The target is a fibronectin type III domain protein from Gammaproteobacteria. Its binding site spreads over several strands and the loops beside them, mixing hydrophobic side chains with polar groups and exposed backbone.

Target sequence: MRIVSSFKAAILSLALPALLTACGGGAESPPSATSLPNAAALTWDAVPATNLSGYRVYYGTTPGTYQQAPGQGLSVGNITTYTLMGLSNGTRYYFAVTAFDTAGNESGYSNEVFKDIP

The starting design, a 70-residue minibinder: QELSQKIRPRPSPEILFYEPFKIGDEYFMFLLQIIEDENGNKYLMSYIQKIPKEPYEYYKEELERRLLQQ

This is the structural model for those sequences.
Amino acid sequence: MRIVSSFKAAILSLALPALLTACGGGAESPPSATSLPNAAALTWDAVPATNLSGYRVYYGTTPGTYQQAPGQGLSVGNITTYTLMGLSNGTRYYFAVTAFDTAGNESGYSNEVFKDIP
Amino acid sequence: QELSQKIRPRPSPEILFYEPFKIGDEYFMFLLQIIEDENGNKYLMSYIQKIPKEPYEYYKEELERRLLQQ
Repeated sequence: MRIVSSFKAAILSLALPALLTACGGGAESPPSATSLPNAAALTWDAVPATNLSGYRVYYGTTPGTYQQAPGQGLSVGNITTYTLMGLSNGTRYYFAVTAFDTAGNESGYSNEVFKDIP
Repeated sequence: QELSQKIRPRPSPEILFYEPFKIGDEYFMFLLQIIEDENGNKYLMSYIQKIPKEPYEYYKEELERRLLQQ
């Protein structure tokens, strides 16, 4: 595994958890992935655009229909990962991402993906 | 010109550590996670997201609950 040093600021190095391996003797199976409860993490590759300002995330509980009006998506900055939080248990969420440029133009929606929130 | 066709989101389920915090009246989440690129290479990544107050309170209580249940 290669480590990408996205943050080297001393302020951001506060997270040294004391017990990374303190699982105890329990027989509980590890989850298939460690996840933040009630959250959906998304990742995408950077698009090659010279005037890119960033991305917006749209989400909802019905396929193809998002809770944010066009142009009102969650602006996440010029980054390629984002974690939505505060999502409801037992609910499937559908997501699409758009790109937004410095002139205020917004692309169409990406392909739709989904995640089930336990 | 078809930027939307180049954006291909995928779920990234491996959050290894999270910690909510606040500065004044603004709320944040520190996240440590593993990101996998399209070629299958894995990267350990940390970042901070600004979050609303309600998720901040929820996750702070959730972490306290986990600590009390050890």

All structures and outcomes here are computed from models of the interface, not measured.

The first trial is F17L + Q49R. Binder F17 has no steady contact, while Q49, on the third strand, lies against target Y82 and T83 and hydrogen-bonds to the T83 backbone. The predicted verdict is reduced binding. No reliable pose emerges; arginine may be too long to reproduce glutamine's bond.

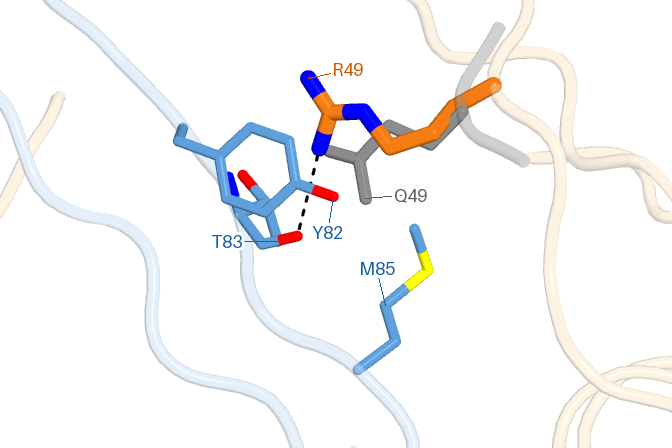
Q49R beside target Y82, T83 and M85, with the old side chain gray, the new one orange and target residues blue. In every panel, a dashed line is a polar contact in that particular model; the text counts only contacts that most of the models share.

In S12K + Y47A, the loop serine pairs backbone to backbone with target A41, and the strand tyrosine rests on target T81 and hydrogen-bonds to T83. The pair is expected to impair binding severely. The model cannot place the variant confidently. Losing the ring and hydroxyl, or crowding the loop with lysine, could be responsible.

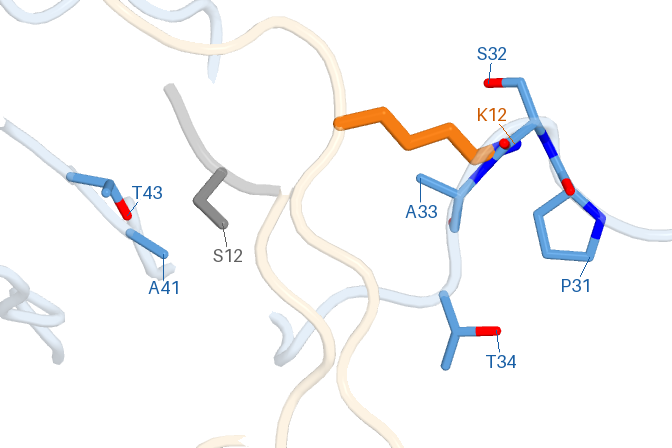
S12K, overlaid on the earlier pose, near target T34, A41 and T43.

Y43L + Y58N replaces a strand tyrosine that grazes target M1 and a helix tyrosine that hydrogen-bonds to target N38. If tested, it should come out about level with the working design, and it is not kept. Neither new residue holds a contact, and binder Y59 also loses its bond to N38, suggesting that these bonds are dispensable.

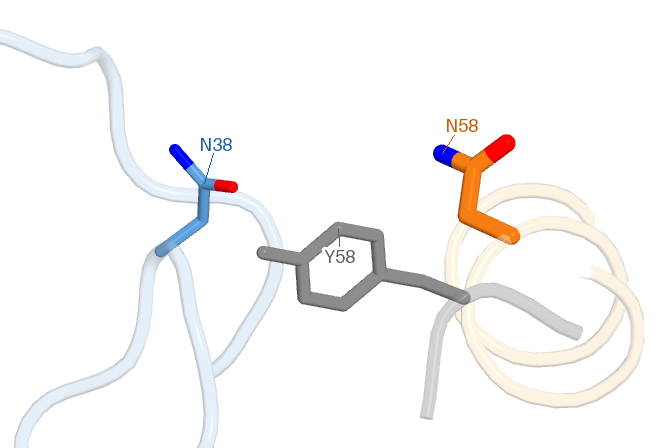
Y58N beside target N38.

Next comes I7V + Y58Q + E62Q. Loop residue I7 nestles among target W44, V97, T98 and S110; on the helix, Y58 meets target N38 and E62 brushes P37. With these swaps, the forecast is impaired binding. The pose is uncertain, but since Y58 was replaceable before, valine may be underfilling the hydrophobic patch.

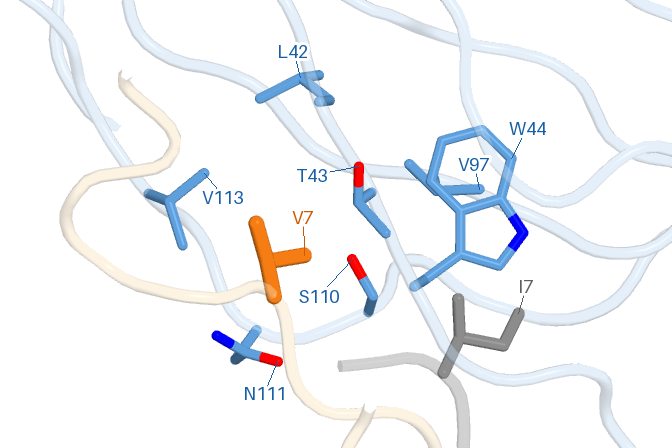
I7V, overlaid on the earlier pose, among target W44, V97 and S110.

I15H + F30I + I51Y alters two loop isoleucines, I15 on target L36 and A41 and I51 on target M85, plus a strand phenylalanine that skims target A15. By the model's reckoning, this is a far weaker binder. It has no dependable pose, perhaps because more polar rings suit these nonpolar surfaces poorly.

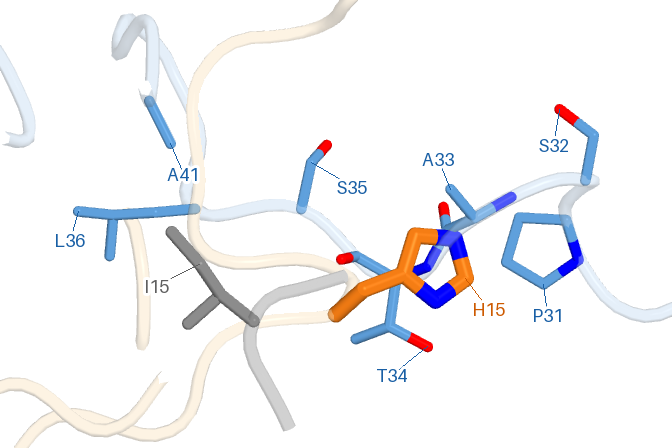
I15H, overlaid on the earlier pose, near target L36 and A41.

In I34K + Y43L, both on strands, I34 has no steady partner and Y43 only grazes target M1. The computed verdict is reduced binding, with no trustworthy pose. Y43L was tolerated earlier, so suspicion falls on the lysine, though the contacts offer no explanation.

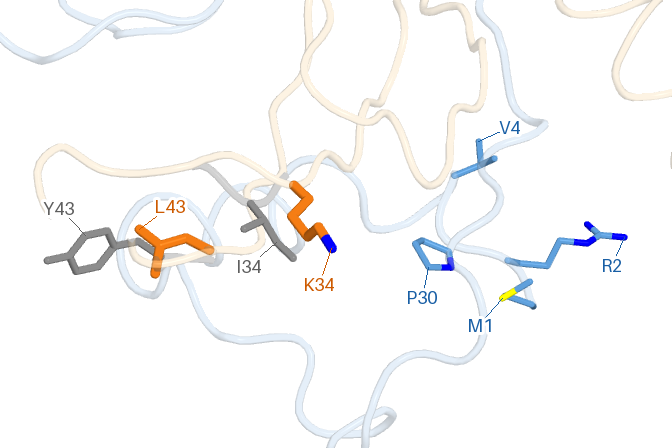
Y43L and I34K with target M1, R2, V4 and P30.

Q49R + Y59W changes the glutamine on target Y82 and T83 and a helix tyrosine that lies against target L36, P37 and M85, bonding to the backbone of P37, N38 and G86. It probably impairs binding greatly, according to the model, and its placement is unresolved. The drop exceeds that of F17L + Q49R, possibly because tryptophan is bulkier than tyrosine and lacks its hydroxyl.

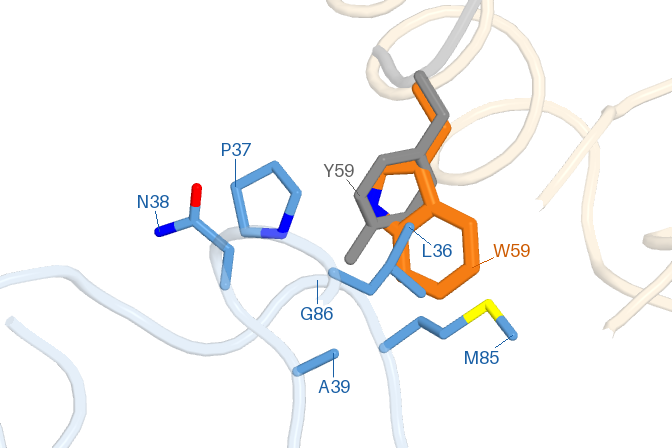
Y59W, overlaid on the earlier pose, near target L36, P37, N38 and M85.

L3Y + R10H falls in the binder's opening loop. L3 touches target V47, while R10 pairs with the backbone of target T43 and forms a salt bridge with D45. The variant is predicted to come out roughly level with the working design, which stays unchanged. The pose shifts: Y3 keeps V47, H10 pairs with target A41, and binder Q5 pairs with target D45. These new backbone bonds may offset the lost salt bridge.

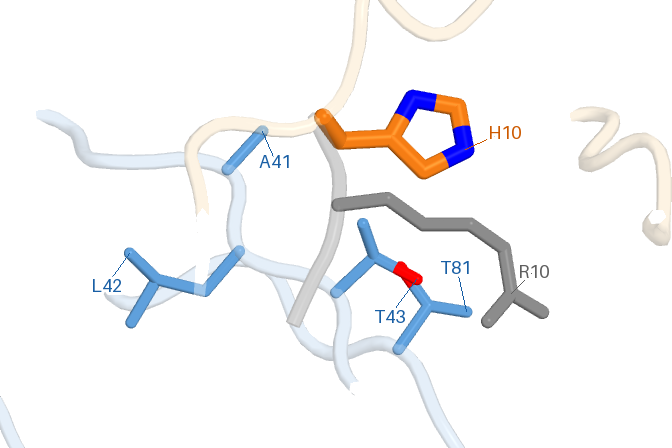
R10H near target A41, L42 and T43, with the old binder overlaid on the new pose.

E2P + I15P puts prolines at two loop positions. E2 has no steady contact, and I15 leans on target L36 and A41. Once they are introduced, the modelled verdict is improvement, and this becomes the working design. P2 stays free, P15 keeps only L36, and binder M45 leaves target T81. Contacts do not explain the gain; proline may stiffen the loop in a useful shape.

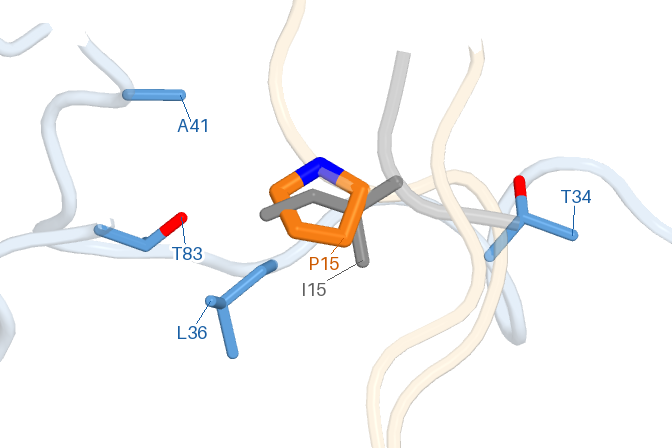
I15P beside target T34, L36 and A41.

L31A + E36R + Y47F acts on the binder's strands, where L31 covers target M85, E36 brushes T43, and Y47 meets T81 and bonds to T83. The model rates it a far weaker binder and finds no convincing pose. Shrinking the leucine and deleting the hydroxyl are both plausible causes.

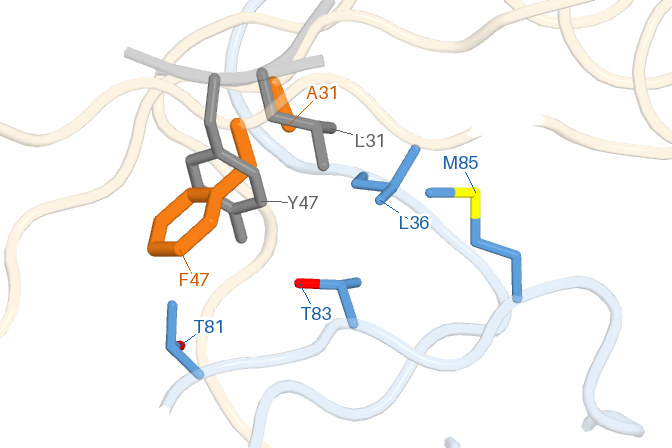
Y47F and L31A, overlaid on the earlier pose, near target T81, T83 and M85.

In I35L + Q49L, strand residue I35 currently touches target T81, and Q49 bonds to the target T83 backbone. The predicted verdict is sharply reduced binding. The pose is unsettled, but leucine's side chain cannot hydrogen-bond, and together with the arginine results this suggests a need for glutamine's amide and reach.

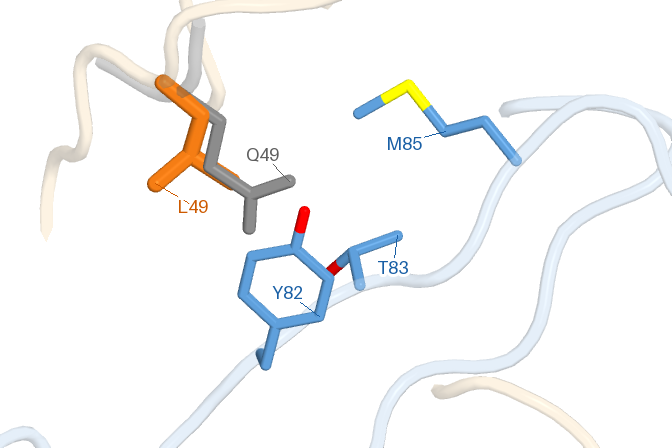
Q49L, overlaid on the earlier pose, beside target Y82, T83 and M85.

R10L + E19F removes the arginine that engages target T43 and D45 and a strand glutamate that skims target A15. It is expected to impair binding heavily. No firm pose results. Leucine cannot form the salt bridge, although the added phenylalanine may share the blame.

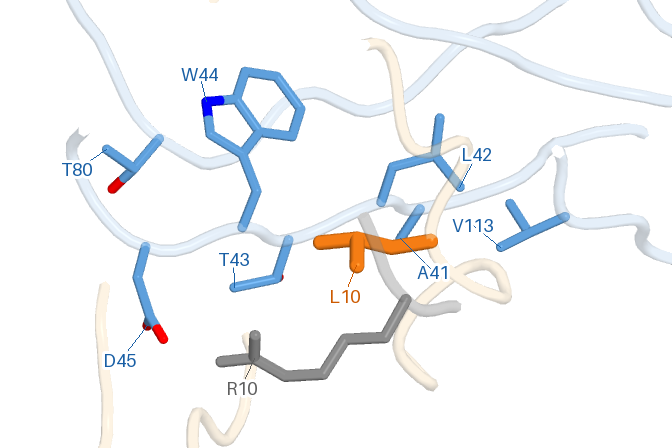
R10L, overlaid on the earlier pose, near target T43, W44 and D45.

R10H + P15F + K50Y changes that same arginine, the proline on target L36, and a strand lysine grazing target Y82. If tested, it should fall far behind the working design. The model gives no assured placement. Since R10H was tolerated in another setting, losing the proline is a reasonable suspect, though no swap is isolated.

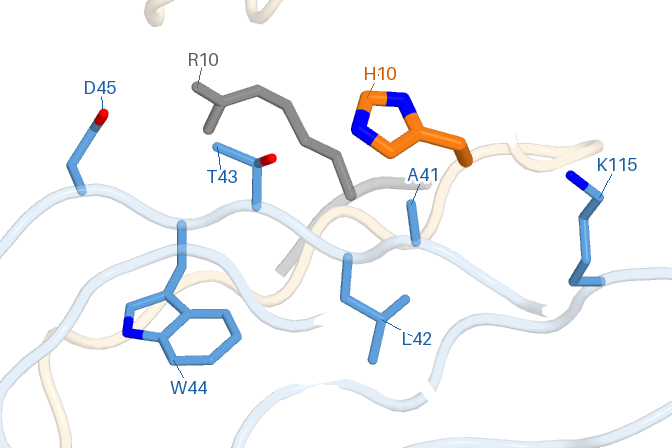
R10H, overlaid on the earlier pose, near target A41, T43 and D45.

In Q5A + P11I + F17Y, Q5 has no steady partner, loop residue P11 lightly touches target A41, L42 and F114, and F17 now brushes target T34. With these swaps, the forecast is improved binding, and all three are carried forward. Binder I11 settles against target F95, F114 and K115, while A5 and Y17 hold no steady contact. Binder I7 and E14 gain bonds to the backbone of target D45 and L36, respectively. A branched hydrophobic group reaching an aromatic patch seems the likeliest cause.

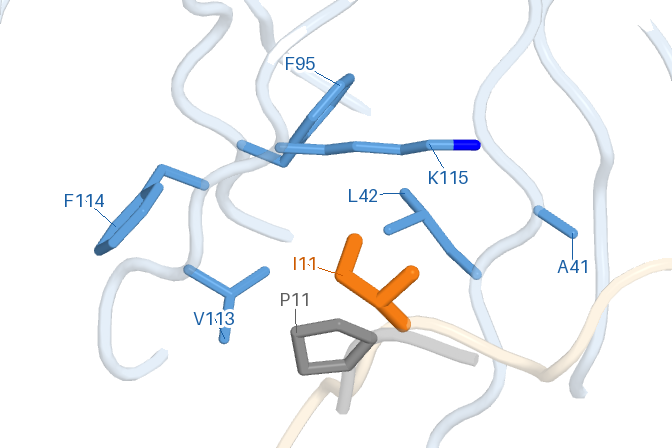
P11I among target F95, V113, F114 and K115.

L31F + K50R concerns two strand residues: L31, now only skimming target L36, T83 and M85, and K50, now without steady contact. By the model's reckoning, this is a stronger binder, and it becomes the working design. F31 presses on all three neighbours while R50 stays free, so the larger ring probably fills a gap. Elsewhere, binder L3 gains target A99, F100 and N105, and I7 loses its backbone bond.

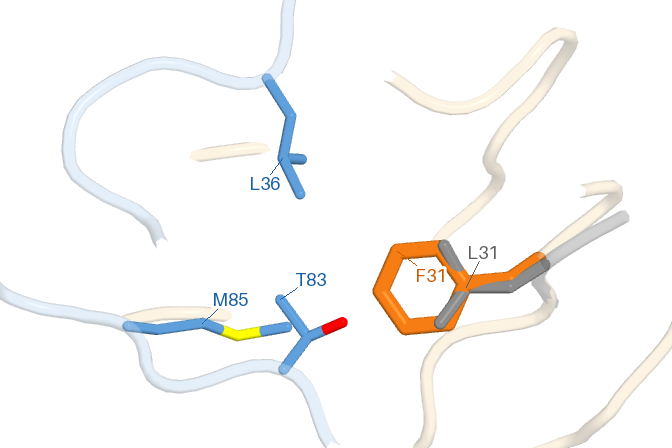
L31F against target L36, T83 and M85.

P15T + Q70N replaces the proline, which rests on target L36 and now pairs with the T34 backbone, and the contact-free terminal glutamine. The computed verdict is reduced binding. Binder T15 only grazes target A33, T34 and L36, and binder L3 slips back to target V47, consistent with proline holding the loop in place.

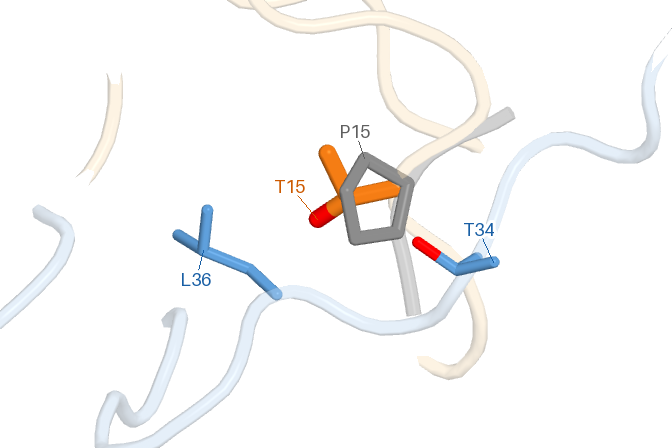
P15T beside target T34 and L36.

R8T + P15Y changes the same proline and a loop arginine that brushes target T43, W44 and N111. The pair is predicted to impair binding greatly. T8 keeps the light contacts; Y15 keeps proline's, adds target A41 and bonds to T83. However, binder E14 loses its bond to target L36 and its salt bridge with K115, and binder Y18 loses its bond to target S35. The ring may win contacts at its neighbours' expense.

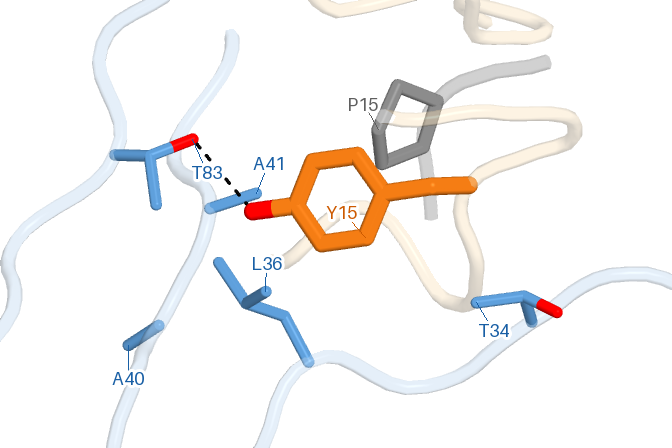
P15Y among target T34, L36, A41 and T83.

The best design overall carries E2P + Q5A + P11I + I15P + F17Y + L31F + K50R. It is predicted to bind far better than the start, with a confidently modelled interface.

Final sequence: QPLSAKIRPRISPEPLYYEPFKIGDEYFMFFLQIIEDENGNKYLMSYIQRIPKEPYEYYKEELERRLLQQ

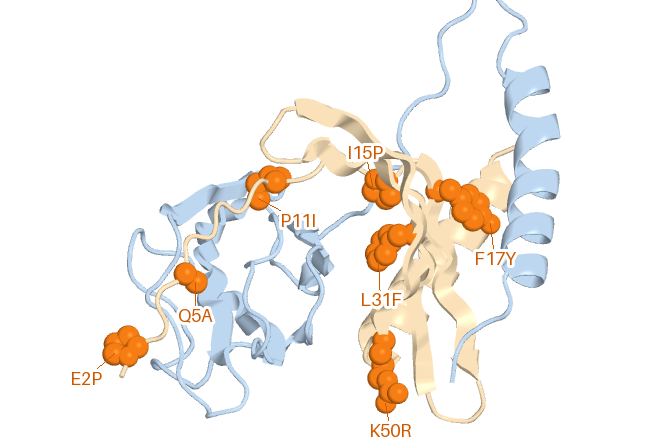
The final complex, with the target pale blue, the binder pale orange and side chains that differ from the start as orange spheres.

Against this target, the predictions favor an extended binder loop that pairs with the backbone of target T43, A41 and T34 through positions 10, 12 and 15. Along it they favor isoleucine at 7 for the target's W44 and V97 patch, isoleucine at 11 for F95 and F114, and proline at 15 against L36, with binder R10 and E14 answering the charges of target D45 and K115. On the target face bearing L36, T81, T83 and M85, they favor phenylalanine at binder position 31 and side chains that both pack and hydrogen-bond: Y47, Q49 and Y59.

Because the swaps came in groups, the cautions are inferences: avoid shrinking 7 or 31, putting leucine at 10, placing threonine or an aromatic ring at 15, or altering the hydrogen-bonding groups at 47, 49 and 59. Binder Y58 appears more forgiving, and an added contact seems worthwhile only if the surrounding bonds largely survive it.